Scientist: What is the target, and where does the nanobody sit on it?

Colleague: It is a bacterial nucleotidyltransferase substrate binding protein of the HI0074 family, and the site is mostly helical. Every structure and effect here comes from computer predictions, not measurements.

Scientist: I number each chain sequentially, without an antibody scheme.

The target is: MLDLRSLKKALEALKIAFEIYDQNLLPDHSPEKIVLRDGVIQRFEFTFELSWKTLKRYLEEYGLEKVDSLNNRDLFRIGFEQGLLDDPEVWFHYLKMRNQSSHVYDDAKATIVFASARNFQQDAQYLIERLEAKIQ

The starting nanobody is: DVQLVESGGGLVQAGGSLGLSCAASGTIAKINSMGWYRQAPGKQREMVATSFSSGSTIYADSAKGRFTISRDNAKNTVYLQMNSLKPEDTAVYYCNYDEYSRSSSGKEYWGQGTQVTVSS

Here is the predicted structure of the unmutated complex.
């Protein structure tokens, strides 16, 4: 049985991290603000990993296709075709951002990842809602 | 070889508007995204807006509500309409095209940049 609890908790933690970041009035270049930004990025990484792994588990369990050999782009395309993702190309963009997030010490790359992570929240929420509708 | 050429940059007064365009010379395979980045003096390059082949868009917080990205797929051209410009929008603006790939190893293309200067 598919369990969405961990993914929901991860997304909530990401939303809270953005709220804390947004409520902090220090300049974006301040050390305190950068620590908050990096915390957001880490929560994006975790939530994104859980998102695609949960999608893959759903597709395996509900028998629609063989998914064990799929690359992530094909996984996102199938997720879109099954009505679980809104846009597979945007999800592939999140994969690229997840791959770049290991460079958080590079301020320019961290800033790019942070901007994408903000948009990711609504797409992760959409995935959760679609999965809930399908398994109920 | 593919070269991206930005145009439309220049000097504009605060509150004004400016339209940027970026066109590719040569043949690009299937394009996944076209986007705009900028780099102000002494700052790191940052994303401004990205348009995906699906029609989806992503904007940086600094651009939302003021800037609009659009594209003409037939011409492989991306546009950035910038309204309500502020002095902090002063930067070199670069276009970026990302080629479709089944893996993460697709080619990226960058333009040479066009200067936008917003005077107060």

What does Tyr100Arg + Ser101Asn do in the binder's CDR3?

Colleague: Tyr100 rests against target Arg73, and Ser101 makes a backbone hydrogen bond to it. The pair is predicted to weaken binding greatly, and no reliable pose emerges. Two arginines may repel, though neither swap is tested alone.

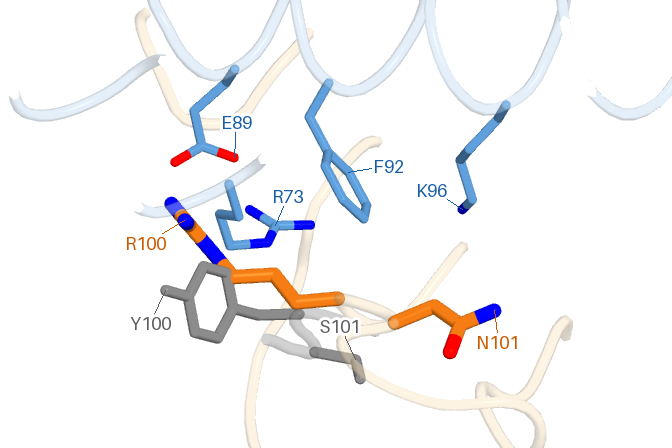
Tyr100Arg + Ser101Asn overlaid on the earlier pose, with old side chains gray, new ones orange, and target Arg73, Glu89, Phe92 and Lys96 blue. Here and below, any dashes link polar atoms that lie close in one sampled model; the description keeps to bonds found in a majority of the models.

Scientist: And Ser103Asp, in the same loop?

Colleague: Ser103 only grazes target Phe92. Predicted binding is essentially unchanged, so the start remains the working design. Aspartate makes the same glancing contact, probably too little to matter.

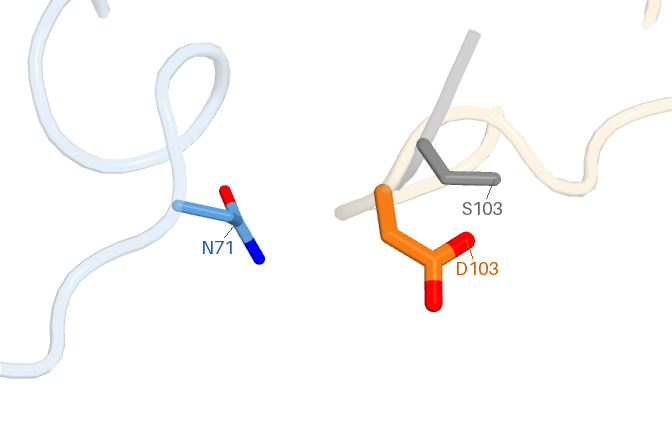
Ser103Asp with target Asn71.

Scientist: What about Ser101Thr + Ser104Gly?

Colleague: Ser101 has its backbone bond to target Arg73, while Ser104 brushes target Phe92 and Asn99. This design outperforms the start in silico and becomes the working design. Thr101 keeps the bond, Gly104 skims target Arg73, and binder Met47 now meets target Ala115. Glycine's flexibility may help the loop settle, but either swap could be responsible.

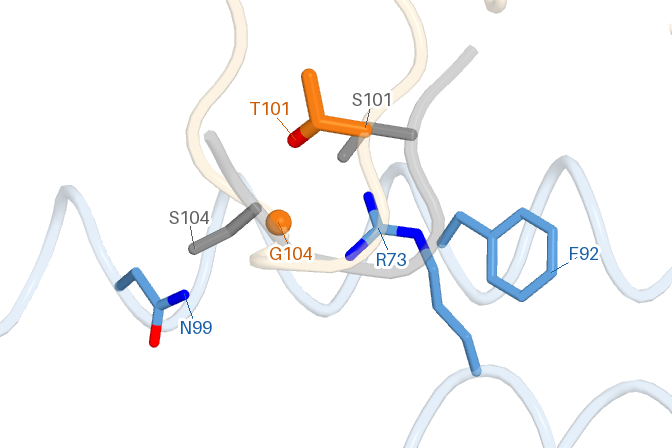
Ser101Thr + Ser104Gly with target Arg73, Phe92 and Asn99.

Scientist: How does Ser56Asn + Gly104Phe compare?

Colleague: Ser56, in CDR2, hydrogen-bonds to target Asp87, and Gly104 hardly reaches target Arg73. Predicted binding stays level, and neither swap is kept. Asn56 preserves the bond and adds packing, while Phe104 lies against target Arg73 and Leu95. Binder Ser54 loses its packing against target Glu89, which may offset those gains.

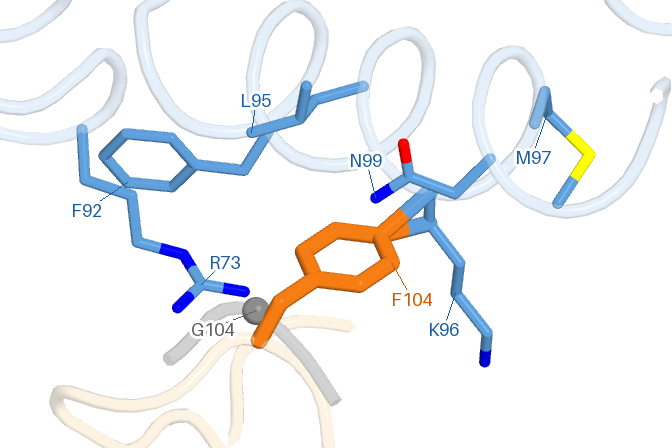
Gly104Phe with target Arg73, Phe92, Leu95 and Lys96.

Scientist: And Ser56Tyr alone?

Colleague: That replaces the same partner of target Asp87. It is a far poorer predicted binder, with no dependable placement. Since asparagine appears tolerated, an aromatic ring may simply be too bulky here.

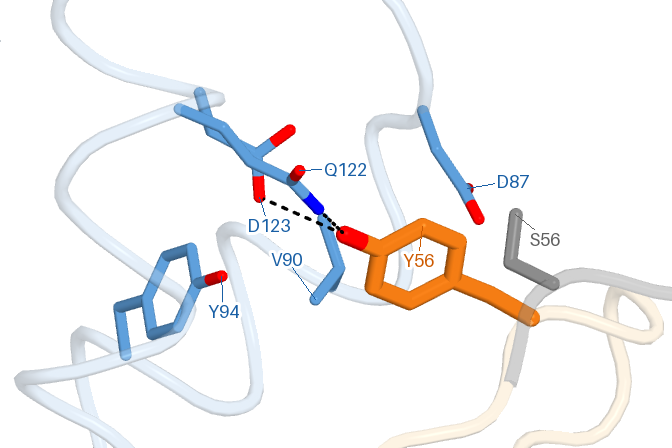
Ser56Tyr with target Asp87, Val90 and Tyr94.

Scientist: What happens with Phe52Asn + Ser54His + Glu108Thr?

Colleague: In CDR2, Phe52 lies against target Glu89, Val90 and His93, and Ser54 hydrogen-bonds to target Asp87 and Glu89. In CDR3, Glu108 forms a salt bridge with target Lys96. The design is predicted to bind much more weakly, and its pose is uncertain. Losing the ring, the small hydroxyl side chain or the charge pair could each contribute.

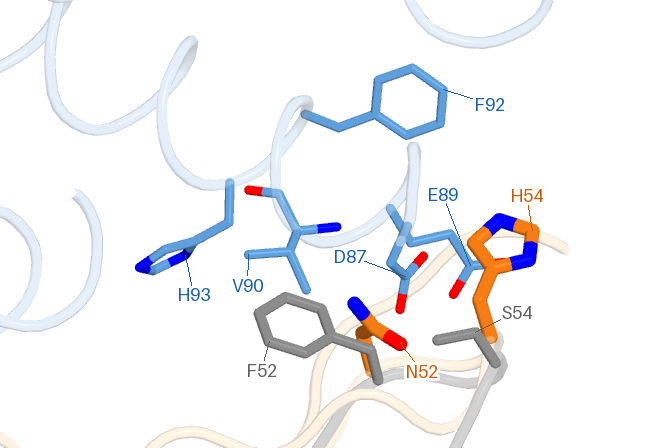
Phe52Asn + Ser54His overlaid on the earlier pose, with target Asp87, Glu89, Val90 and His93.

Scientist: What about Ile58Asp + Ser103Gln?

Colleague: Ile58, in CDR2, sits against target His93 and Asn119, while Ser103 has no stable partner. This design underperforms badly in silico and cannot be placed with confidence. I suspect the cost of burying a charge where isoleucine fits, although the glutamine cannot be ruled out.

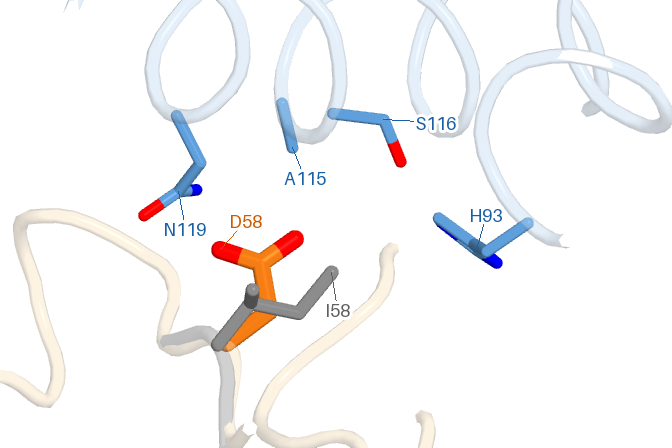
Ile58Asp overlaid on the earlier pose, with target His93, Ala115, Ser116 and Asn119.

Scientist: What does Tyr100Glu do?

Colleague: Tyr100 still leans on target Arg73. The swap is predicted to weaken binding sharply, leaving no trustworthy pose. Glutamate could in principle pair with arginine, but charge apparently cannot replace the ring's broad surface.

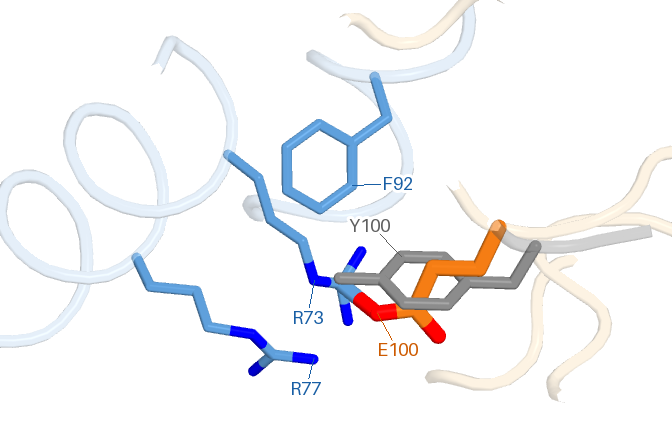
Tyr100Glu with target Arg73, Arg77 and Phe92.

Scientist: And Ser53Glu, in CDR2?

Colleague: Ser53 holds target Glu89 through backbone and side-chain hydrogen bonds. The result is a poorer predicted binder. Only the backbone bond survives, and two negative charges now sit close together, probably repelling.

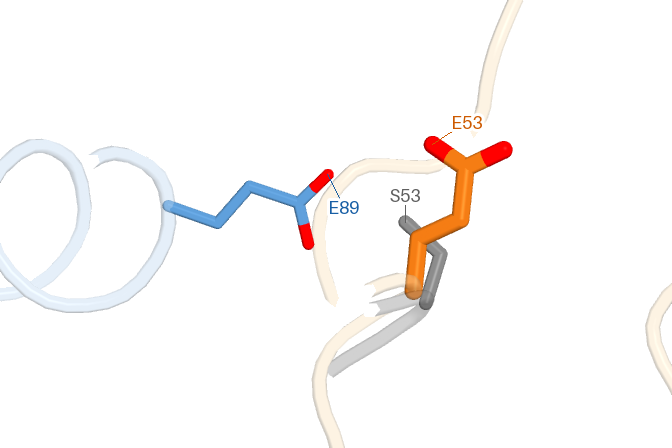
Ser53Glu with target Glu89.

Scientist: How does Ile58Leu fare?

Colleague: Ile58 contacts target His93 and Asn119. With leucine, the nanobody is predicted to bind more weakly. Of those partners only Asn119 remains, suggesting that the side chain's branching matters as well as its hydrophobicity.

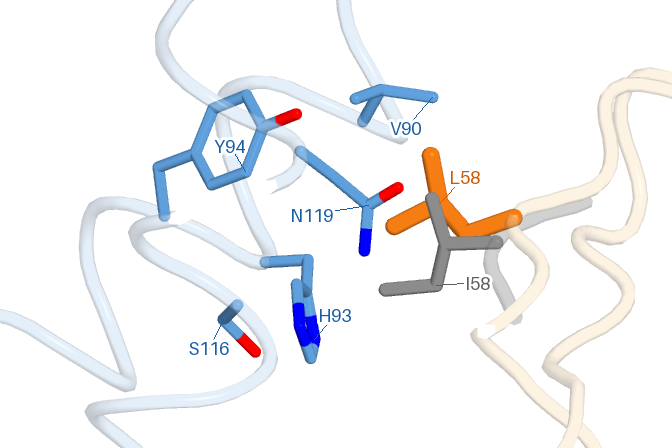
Ile58Leu with target Val90, His93 and Asn119.

Scientist: What about Ser56Lys + Tyr59Phe + Glu108Val?

Colleague: Ser56 bonds to target Asp87, Tyr59 of CDR2 has a backbone hydrogen bond to target Asn119, and Glu108 pairs with target Lys96. This is a much poorer predicted binder, without a credible pose. Phenylalanine could retain a backbone bond, so the long lysine or the missing salt bridge seems the likelier cause.

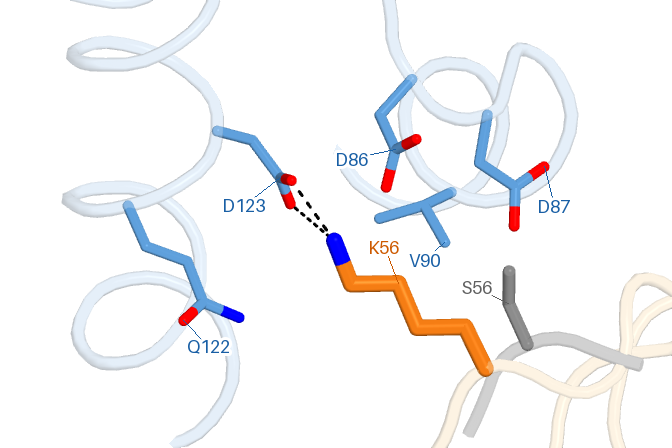
Ser56Lys with target Asp86, Asp87 and Val90.

Scientist: And Ser53Arg?

Colleague: Ser53, again, hydrogen-bonds to target Glu89. Predicted binding is about the same, so the working design stands. Arginine keeps the backbone bond and lies along that glutamate, while binder Ser54 loses its packing there. Its contrast with Ser53Glu suggests that negative charge is more troublesome here than size.

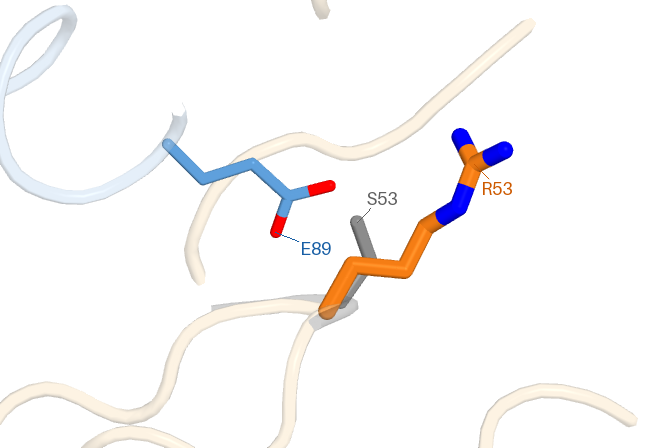
Ser53Arg with target Glu89.

Scientist: What does Arg102Leu do in CDR3?

Colleague: Arg102 forms a salt bridge with target Asp74 in the starting design, but in the working design it merely brushes target Arg73. The swap is predicted to strengthen binding greatly and is carried forward. Leu102 nestles against target Asn71 and Arg73, and binder Ile31 gains contact with target Glu89 and Phe92. Binder Tyr100 trades its packing against target Arg73 for a hydrogen bond to target His93. Removing a positive charge beside an arginine plausibly lets the loop seat more closely.

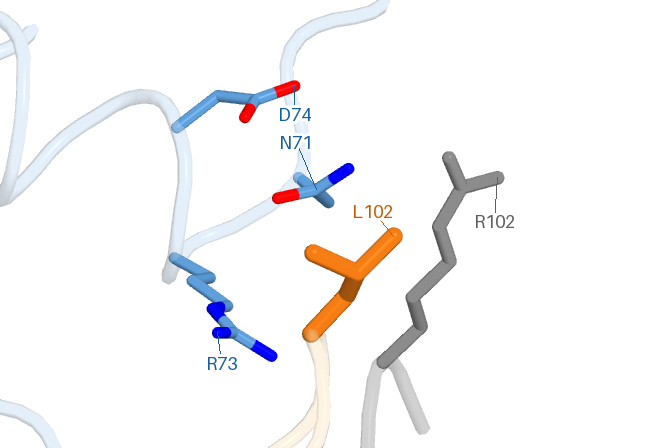
Arg102Leu with target Asn71, Arg73 and Asp74.

Scientist: How about Asp98Thr + Ser103Asp + Lys107Ile?

Colleague: All lie in CDR3. Asp98 packs and forms a salt bridge with target Lys96, Ser103 now has a backbone bond to target Asn99, and Lys107 has no consistent contact. The combination is predicted to bind more tightly and becomes the working design. Thr98 keeps the packing without the salt bridge, and Asp103 keeps the backbone bond. Binder Gly104 gains a backbone bond to target Asn99, and binder Glu108 adds packing against target Lys96. Those additions may explain the gain, but no single swap can take credit.

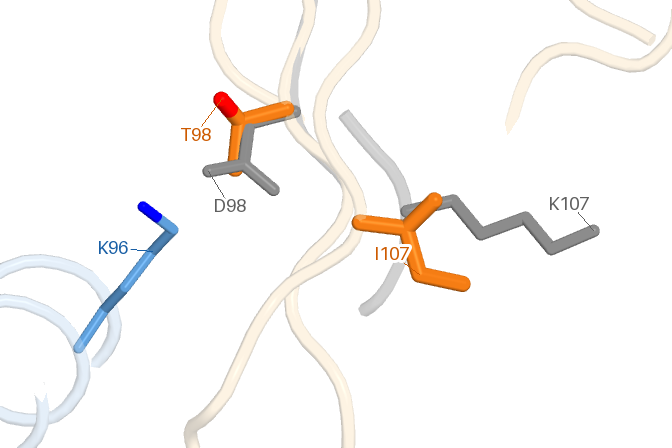
Asp98Thr + Lys107Ile with target Lys96.

Scientist: And Tyr100Leu + Gly104Pro + Gly106Ser?

Colleague: Tyr100 now lies against target Phe92, His93 and Lys96, with a backbone bond to target Arg73. Gly104 bonds to target Asn99, and Gly106 grazes target Lys96. This underperforms the working design in silico. Leu100 touches target Glu89 and Phe92, and Ser106 presses against target Lys96, but binder positions 103 and 104 both lose their bonds to target Asn99. Proline, rigid and lacking an amide hydrogen, may distort the loop, and losing the tyrosine ring may add to the cost.

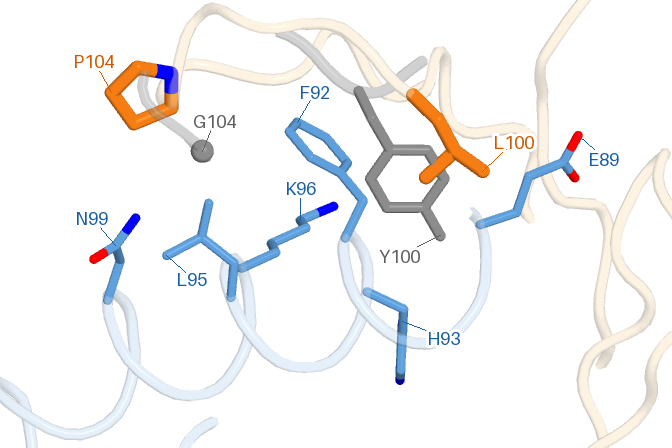
Tyr100Leu + Gly104Pro with target Glu89, Phe92, His93, Lys96 and Asn99.

Scientist: Which design comes out best overall?

Colleague: The one carrying Asp98Thr + Ser101Thr + Arg102Leu + Ser103Asp + Ser104Gly + Lys107Ile. It is a far better predicted binder than the start, with a confidently modelled interface.

Its sequence is: DVQLVESGGGLVQAGGSLGLSCAASGTIAKINSMGWYRQAPGKQREMVATSFSSGSTIYADSAKGRFTISRDNAKNTVYLQMNSLKPEDTAVYYCNYTEYTLDGSGIEYWGQGTQVTVSS

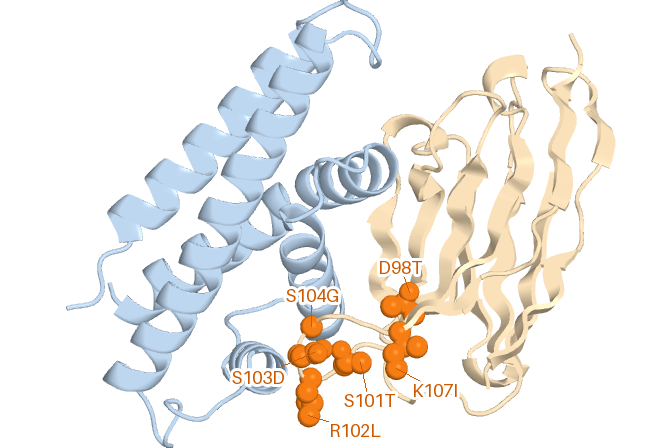
The whole final complex, with the target pale blue, the binder pale orange and side chains that differ from the start as orange spheres.

Scientist: So what does this target want from a binder?

Colleague: In CDR3, the predictions favor leucine over arginine at 102, beside target Arg73, and tyrosine at 100, against target Phe92, His93 and Lys96. They also favor a loop whose positions 103 and 104 can make backbone bonds to target Asn99, with Thr98 and Glu108 meeting target Lys96.

In CDR2, they favor what is already there: aromatic Phe52, small polar residues at 53, 54 and 56 facing target Asp87 and Glu89, and Ile58 against target His93 and Asn119. Ile31 in CDR1 adds packing. The framework contributes Tyr37 on target Ile112, Gln44 on target Asp107 and Ala108, and Asp61 paired with target Arg118, though no swap tests these.

The predictions argue against glutamate at 53 or 100, tyrosine at 56 and leucine at 58. Less certainly, because the evidence comes from combined swaps, they discourage aspartate at 58, proline at 104 and giving up Phe52 or Glu108.